# A nanobody against a ribbon-helix-helix protein

The starting design was a 113-residue nanobody directed at a ribbon-helix-helix domain-containing protein from a Rhodospirillaceae bacterium.

Target sequence: MTTLVNRNVVVDGRRTSMRLEPEMWEALEEVCRREDITVSEFCSIVDGIRGDGGLTAATRVCLLLYFRDVAQEKPRRTPRSATKILPAPASEMV

Starting nanobody: DVQLVESGGGLVQPGGSLRLSCAASESIDGIRAMAWYRQGPGEQRELVAVIFAGGLTLYADSVKGRFTISRDNAKNMVYLLMSNLRPEDTAVYYCNRHPNGPWGQGTQVTVSS

Predicted structure:
């Protein structure tokens, strides 16, 4: 029914909690694996830059931005459709 | 462990610019997030900017639009380009990959007329 999972994290030596969807926890763990940092370290980074927003909301945004940037570096998928091979129009000079 | 040495600080007038450099003792190619922090007189150390291995950059609200973090993995360098500097940007600036990692000496930036 609820899709949110509550977990305690330590930020700047203080225990706090976040409620995120299971998929968002998985994404957070993947970023942490890719960057070789702990969840607490990632959350401390997010907390340090979040300004007036809440930690949970800022974490979701940072996760989105992270994977959008990854997607822009690599194609999302290799095309599976056979490329139709047609002769170039005779009107092209190069 | 990677040793980090900050440089490029100095005295600058309000509205001026500086570029800080962070030299790493070993390759940062494939290394995880790198960040700039700062600590003003009597203040706690605060995060200023982060650059992730994939190139994503994040900034504290107080510096957005004025500061740019970048990295050059081939030279093992991380940079912070600071523009439109204000007196409240006066601080010792530190480069680090973790909020809990060992800290270097930092580089002093002073913005004063």
């Amino acid at each position: 029914m609820t899709t949110l999972v509550n977990r305690n994290v330590v930020v700047d030596g203080r225990r706090t909690s976040m409620r995120l969807e299971p998929e968002m926890w998985e994404a957070l763990e993947e970023v942490c694996r890719r960057e070789d940092i702990t969840v607490s370290e990632f959350c401390s980074i997010v907390d340090g830059i979040r300004g007036d927003g809440g930690l949970t909301a800022a974490t979701r945004v940072c996760l989105l931005l992270y994977f959008r940037d990854v997607a822009q570096e690599k194609p999302r998928r290799t095309p599976r459709s056979a490329t139709k091979i047609l002769p170039a129009p005779a009107s092209e000079m190069v | 462990d990677v040793q980090l040495v900050e440089s490029g600080g100095g005295l600058v007038q309000p509205g001026g610019s500086l570029r800080l450099s962070c030299a790493a003792s070993e390759s940062i190619d494939g290394i995880r997030a790198m960040a700039w922090y700062r600590q003003g007189p009597g203040e706690q150390r605060e995060l200023v900017a982060v650059i992730f291995a994939g190139g994503l950059t994040l900034y504290a609200d107080s510096v957005k639009g004025r500061f740019t973090i970048s990295r050059d993995n081939a030279k093992n360098m991380v940079y912070l380009l600071m523009s439109n500097l204000r007196p409240e940007d006066t601080a010792v600036y530190y480069c680090n990959r973790h909020p809990n990692g060992p800290w270097g000496q930092g580089t002093q930036v002073t913005v004063s007329s």

Numbering is sequential along each chain and follows no antibody scheme. All structures and outcomes here are computed predictions that have not been verified by experiment.

The nanobody sat on a largely helical surface where acidic residues bordered a hydrophobic patch. In its CDR2 loop, F52 lay against target E35, F42 and Y66, while L56 rested on target L65 and Y66 and hydrogen-bonded through its backbone to target D69. Binder V50, L58 and the framework residue L47 together covered target I45, G48 and I49.

Polar contacts completed the interface. The backbones of binder A33 and A53 hydrogen-bonded to target E35. R32 in CDR1 formed a salt bridge with target D36, and H98 in CDR3 hydrogen-bonded to target E41.

## R to P at position 32

Changing R to P at position 32 likely made the nanobody a looser binder than the starting design. The arginine had engaged both the carboxylate and the backbone of target D36. Proline, with no charge and no hydrogen to donate, only grazed target E35. Losing the hold on D36 plausibly explained the decline, and the starting design remained the current lead.

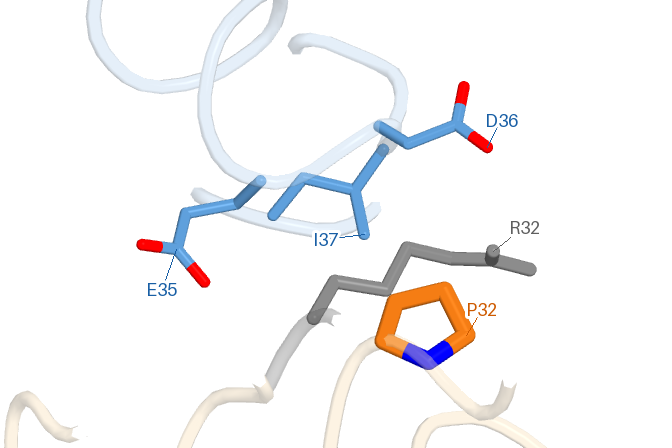
R to P at position 32, with the old side chain in gray, the new one in orange and target E35, D36 and I37 in blue. The close-ups each come from a single predicted structure, whose polar contacts are dashed; the description keeps to bonds found in a majority of the models.

## G to P at position 101

Modelling G to P at position 101 placed the design above the current lead. Neither residue kept up a contact with the target, so direct interactions did not explain the gain, although the nanobody shifted on its site. Proline restricts a backbone that glycine leaves flexible, and it may have steadied CDR3. The mutation was carried forward.

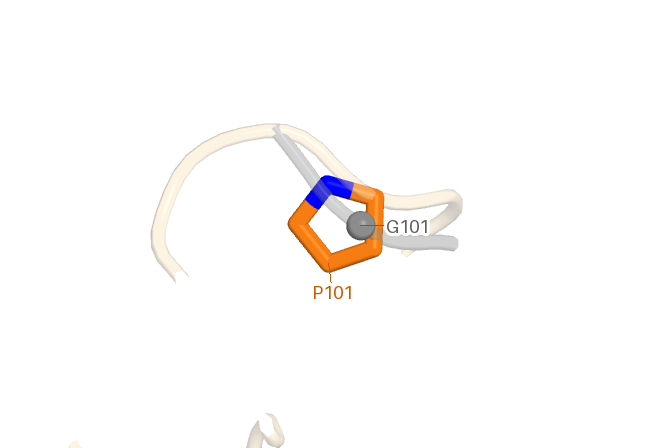
G to P at position 101, with no target residue near enough to be drawn.

## L to Q at position 58

With L to Q at position 58, predicted binding dropped steeply. The leucine had leaned on target I49, and the mutant could not be placed on the target with confidence. A polar amide may have been a poor partner for isoleucine, at least with the rest of the interface as it then stood. The current lead kept L58.

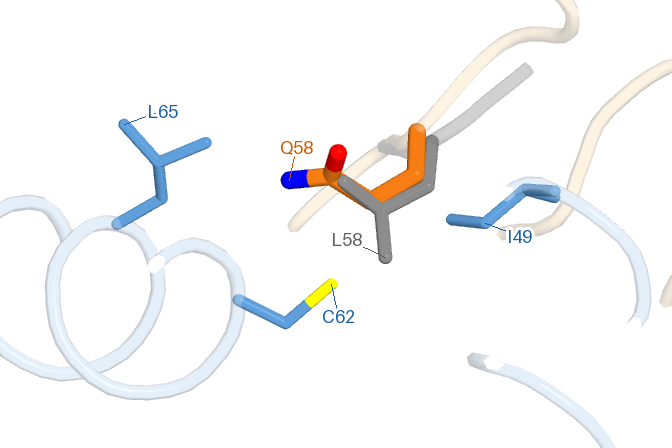
L to Q at position 58, beside target I49, C62 and L65.

## H to T at position 98

All told, the design with H to T at position 98 was predicted to bind more strongly. In the current lead the histidine only brushed target E41, whereas threonine settled against it. The nanobody shifted, binder N100 gained a hydrogen bond to target E41, and the backbone of binder G54 lost one to target E35. The smaller side chain may have let CDR3 sit closer. This design became the current lead.

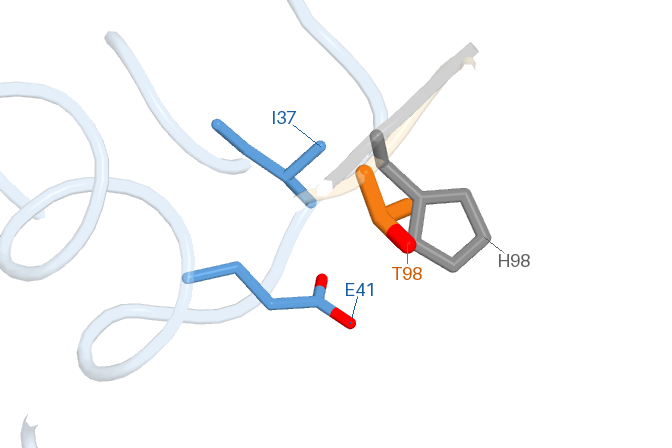
H to T at position 98, with target I37 and E41.

## F to L at position 52, R to N at 97, N to D at 100

Per the model, combining F to L at position 52, R to N at position 97 and N to D at position 100 probably impaired recognition severely. No reliable binding arrangement emerged, and the design was dropped. It removed the ring lying against target F42 and Y66, took a positive charge from near target D36, and put an acid where binder N100 had bonded to target E41. Any of these could have contributed.

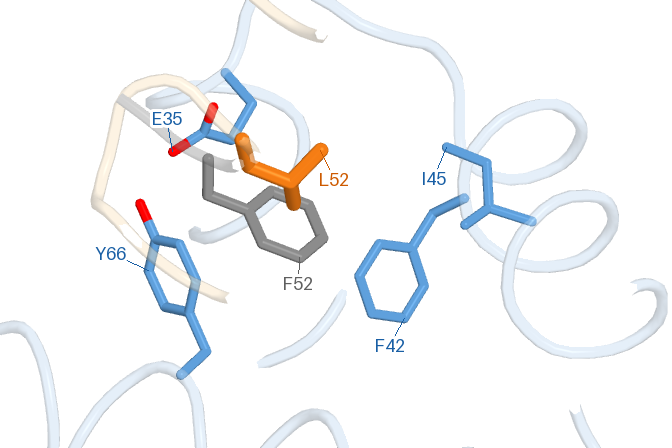
F to L at position 52, among target E35, F42, I45 and Y66.

## F to Y at position 52, L to E at 56, Y to F at 59

Together, F to Y at position 52, L to E at position 56 and Y to F at position 59 likely made a much looser binder than the current lead, and none was kept. Binder Y59 had only skimmed target I49, but F52 and L56 had both pressed on target Y66. A glutamate beside target L65 and the acidic D69 seemed an awkward fit, though the binding geometry was uncertain and the three effects could not be separated.

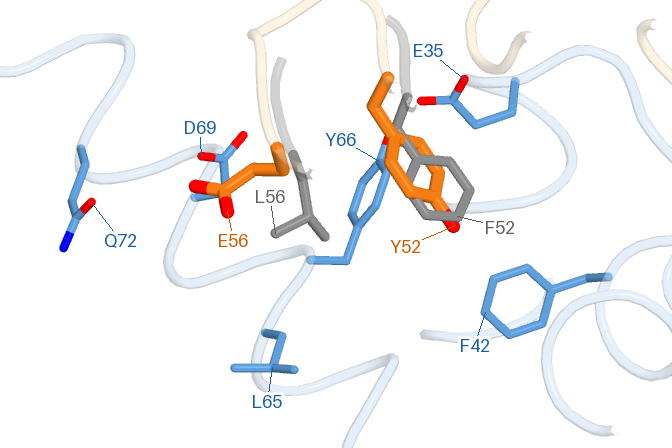
L to E at position 56 and F to Y at position 52, overlaid on the earlier design's pose, with target E35, F42, L65, Y66, D69 and Q72.

## L to F at position 56

The prediction for L to F at position 56 put it below the current lead. The ring still met target L65, Y66 and D69, but the backbone hydrogen bond to D69 disappeared. Binder F52 exchanged target Y66 for I45, and binder R32 and A33 lost contacts with target E35. Although binder L58 reached target C62, the extra bulk appeared to unsettle the interface, and L56 stayed.

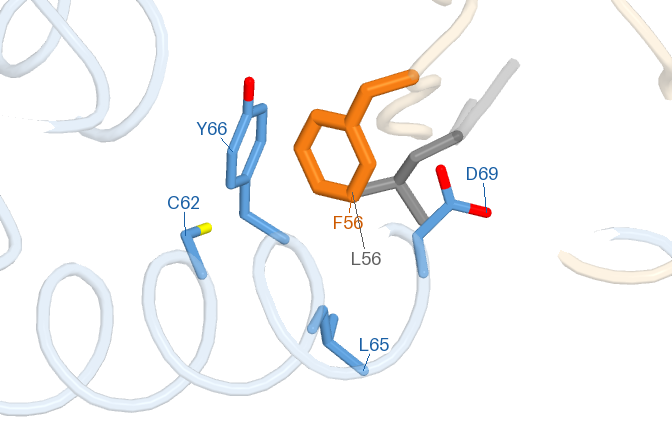
L to F at position 56, with target C62, L65, Y66 and D69.

## N to F at position 100

On changing N to F at position 100, computed binding fell sharply. Phenylalanine lay against target D12 and E41 but could not reproduce the asparagine's hydrogen bond to E41. Covering carboxylates with a nonpolar ring was probably costly, and a restored bond from the backbone of binder G54 to target E35 did not compensate. N100 was retained.

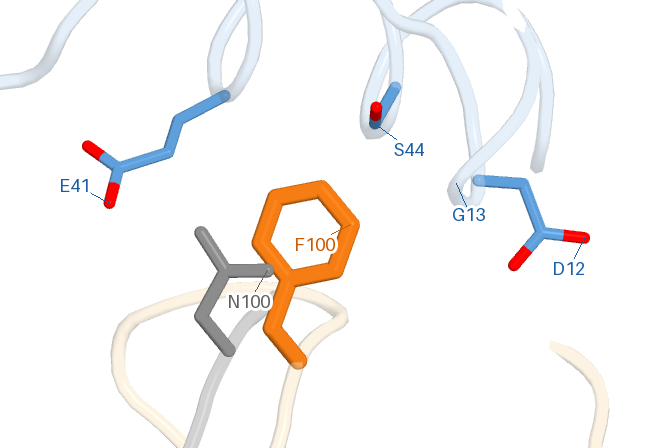
N to F at position 100, near target D12, G13, E41 and S44.

## F to N at position 52

Overall, the design with F to N at position 52 was expected to bind far more weakly. Phenylalanine had fitted against target E35, F42 and Y66, and with asparagine the nanobody found no convincing placement. This single mutation suggested that a small polar group could not replace a ring among the target's aromatic residues. The current lead stood.

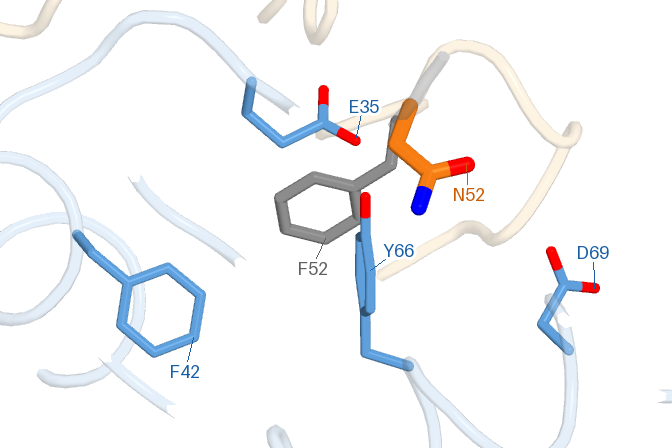
F to N at position 52, overlaid on the earlier design's pose, with target E35, F42, Y66 and D69.

## T to L at position 98

According to the model, T to L at position 98 probably impaired recognition. Leucine contacted target I45 instead of E41. Binder N100 lost its hydrogen bond to target E41, binder P99 left target S44, and a backbone bond to target E35 passed from binder A33 to G54. The new hydrophobic contact seemed to come at the expense of the rest of CDR3, and T98 remained.

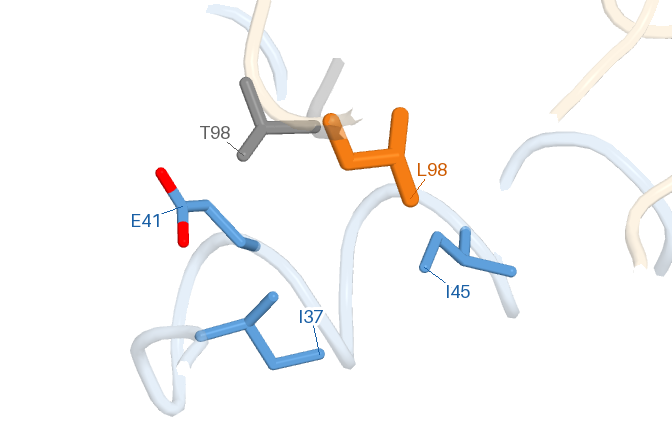
T to L at position 98, with target I37, E41 and I45.

## A to Y at position 33, L to R at 56, R to S at 97

The combination of A to Y at position 33, L to R at position 56 and R to S at position 97 likely loosened binding greatly. Binder Y33 reached target I45 but gave up the backbone bond to E35. Binder R56 formed a salt bridge with target D69 while leaving L65, and binder S97 made no lasting contact. The nanobody moved, separating its F52 from target F42 and Y66. That loss may have outweighed the new charge pair, and the design was set aside.

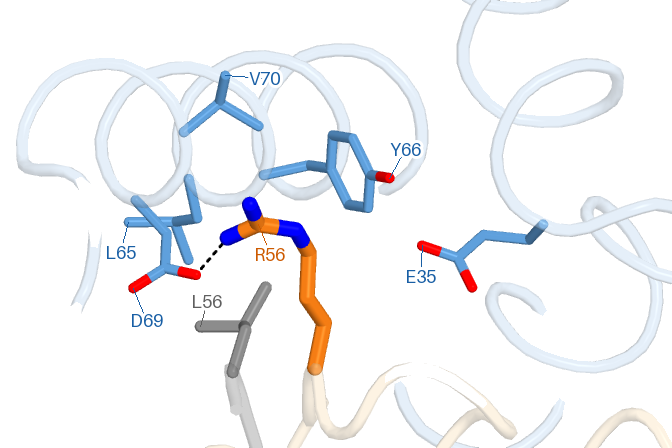
L to R at position 56, with target E35, L65, Y66, D69 and V70.

## F to M at position 52

Modelled against the target, F to M at position 52 ranked below the current lead. Methionine preserved the contacts with target E35 and Y66 but missed F42, and binder V50 came away from target I45. A flexible hydrophobic chain thus appeared to be only a partial substitute for the ring, which was kept.

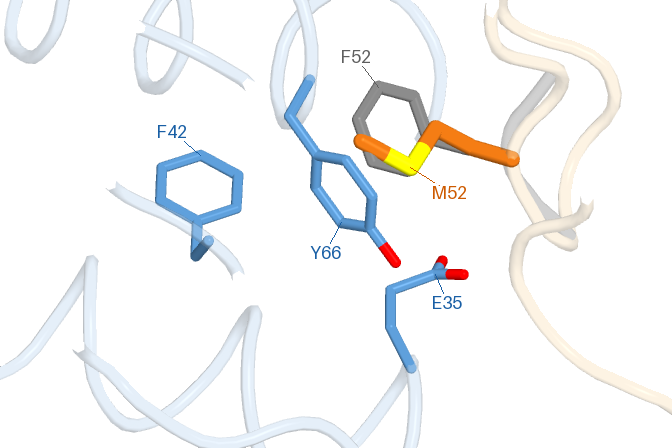
F to M at position 52, beside target E35, F42 and Y66.

## R to K at position 32, A to L at 33, L to Q at 58

With R to K at position 32, A to L at position 33 and L to Q at position 58, predicted binding went up, and all three entered the current lead. Lysine stayed against target E35, without the hydrogen bond that arginine had by then formed to the backbone of target R34. Binder L33 kept its backbone bond to target E35 and extended to I45, while binder Q58 still lay on target I49. Elsewhere, binder F52 gained target C62, and binder R97 bonded to the backbone of target E35.

The added packing was a plausible source of the gain, but no mutation could be credited individually. Q58 had been very damaging alone in an earlier lead, so its effect evidently depended on its surroundings.

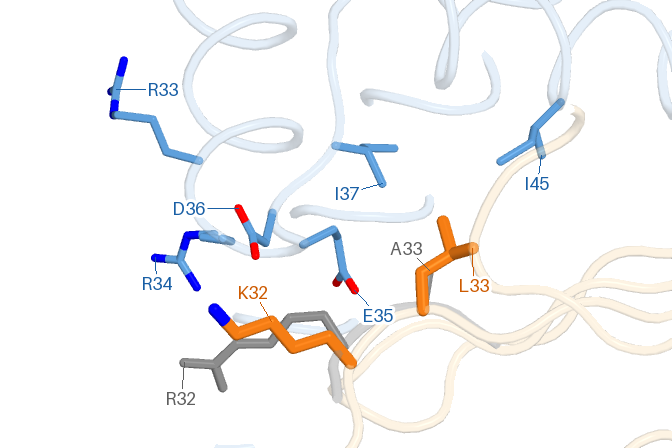
R to K at position 32 and A to L at position 33, with target R33, R34, E35, D36, I37 and I45.

## F to Y at position 52, Q to L at 58, P to E at 99

Taken as a whole, the design with F to Y at position 52, Q to L at position 58 and P to E at position 99 was predicted to bind much more weakly. Tyrosine lost touch with target F42 and C62, while leucine maintained the contact with target I49. Where proline had rested on target E41 and S44, glutamate hydrogen-bonded to S44 but approached the acidic target D12. Repulsion and poorer packing may both have mattered, and the design was discarded.

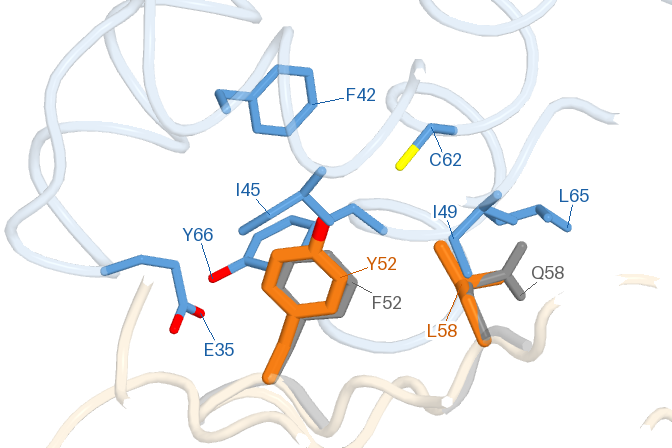
F to Y at position 52 and Q to L at position 58, with target E35, F42, I45, I49, C62, L65 and Y66.

## F to A at position 52

In the model, F to A at position 52 probably damaged recognition badly. Alanine held none of the ring's contacts with target E35, F42, C62 and Y66. Binder V50, A53 and L56 also lost their respective contacts with target I45, E35 and D69, suggesting that the ring helped seat much of CDR2. The current lead was unchanged.

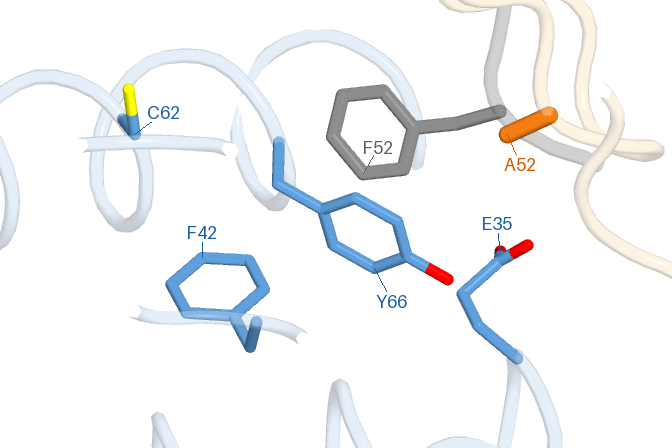
F to A at position 52, among target E35, F42, C62 and Y66.

## L to I at position 33, F to G at 52, L to K at 56

Introducing L to I at position 33, F to G at position 52 and L to K at position 56 likely produced a far looser binder than the current lead. The original residues had covered much of the target's hydrophobic patch, and the mutant yielded no trustworthy complex. Given the alanine result, removing the ring could have been enough, although the other mutations may have added to the harm. None was adopted.

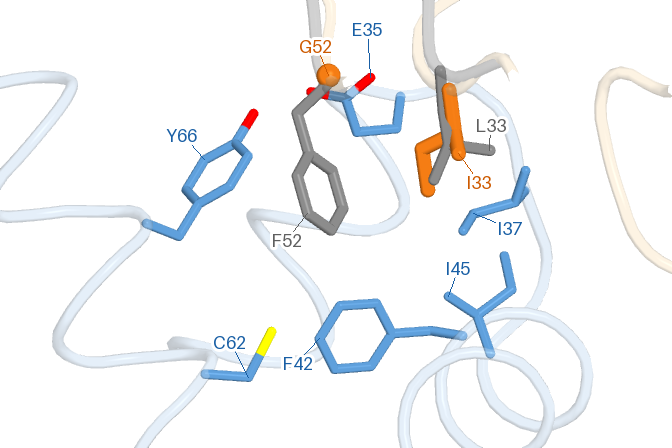
L to I at position 33 and F to G at position 52, overlaid on the earlier design's pose, with target E35, I37, F42, I45, C62 and Y66.

## A to S at position 53

The calculation for A to S at position 53 placed it roughly level with the current lead. Serine kept the backbone bond to target E35 and added one from its side chain, while binder R97 lost a bond to the backbone of target D36. That trade, or the cost of stripping water from the hydroxyl, may have cancelled any benefit. A53 stayed.

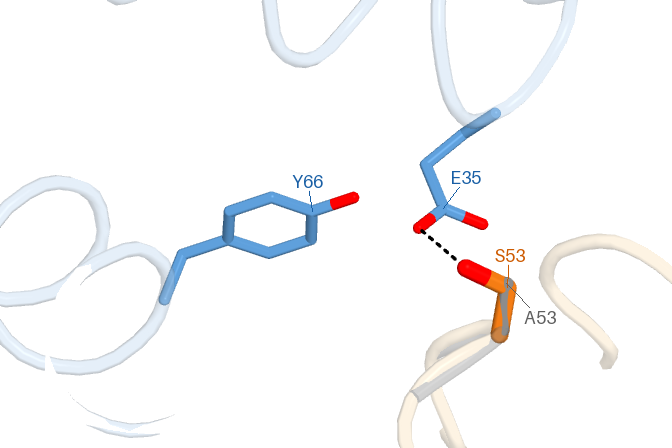
A to S at position 53, with target E35 and Y66.

## G to D at position 54

After G to D at position 54, modelled binding went down. Glycine had sat at the fringe of target D69 and E73, and aspartate brought a negative charge close to the latter. Repulsion was the likely cause, and the mutation was not kept.

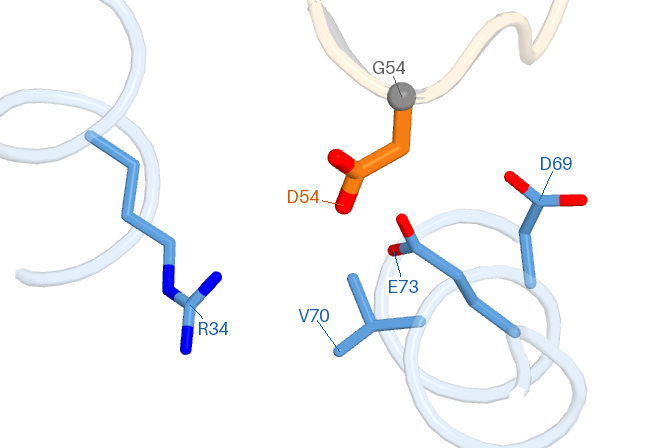
G to D at position 54, near target R34, D69, V70 and E73.

## I to G at position 31, K to R at 32, F to Y at 52

On balance, the design with I to G at position 31, K to R at position 32 and F to Y at position 52 was expected to bind about as well as the current lead, which it did not replace. Position 31 had no stable contact before or after. Arginine formed a salt bridge with target D36, and tyrosine held target E35, F42 and Y66 but not C62. Tyrosine was therefore tolerated here, perhaps with help from the salt bridge.

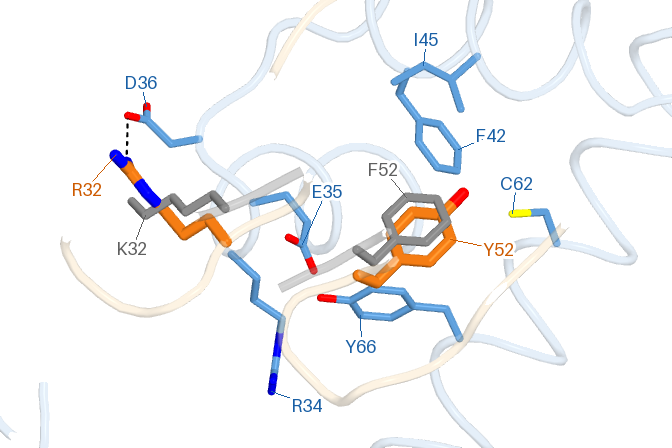
F to Y at position 52 and K to R at position 32, with target R34, E35, D36, F42, I45, C62 and Y66.

## The final design and what the target favored

The best design carried R to K at position 32, A to L at position 33, L to Q at position 58, H to T at position 98 and G to P at position 101. Its predicted binding was far better than that of the starting design, and its interface was modelled with confidence.

Final nanobody: DVQLVESGGGLVQPGGSLRLSCAASESIDGIKLMAWYRQGPGEQRELVAVIFAGGLTQYADSVKGRFTISRDNAKNMVYLLMSNLRPEDTAVYYCNRTPNPPWGQGTQVTVSS

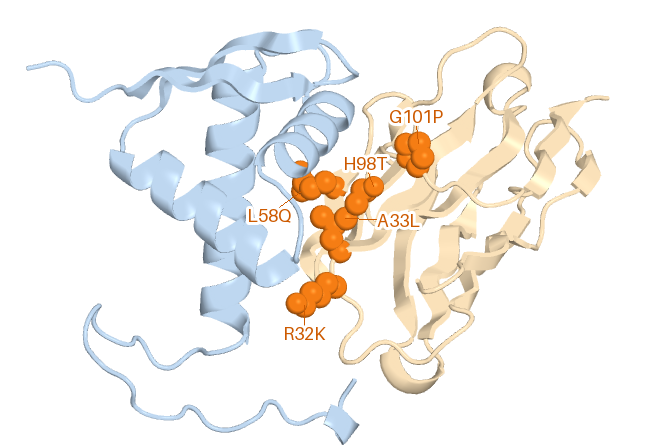
The final complex, with the target in pale blue, the binder in pale orange and the side chains that differ from the start as orange spheres.

Above all, the predictions favored an aromatic ring at binder position 52, set against target F42 and Y66. Phenylalanine was the dependable choice, and tyrosine was tolerated in only one combination. Around it they favored aliphatic side chains: L56 on target L65 and Y66, and L33, L47 and V50 on target I45. Position 58 covered target I49 with leucine or, in a suitable background, glutamine.

At the acidic rim, the favored design offered backbone hydrogen bonds from positions 33 and 53 to target E35, along with basic residues at 32 and 97. In CDR3, the predictions preferred a compact threonine at 98 and a hydrogen-bonding asparagine at 100, both facing target E41, with proline at 101 outside the contact surface.

They disfavored small or nonaromatic residues at binder position 52, proline at 32, phenylalanine at 56 or 100, and leucine at 98. Every design that added an acid near the target's carboxylates, or a charge at position 56, also fared worse, though most carried other mutations too. A new contact was seldom predicted to help when it displaced the packing and hydrogen bonds already in place.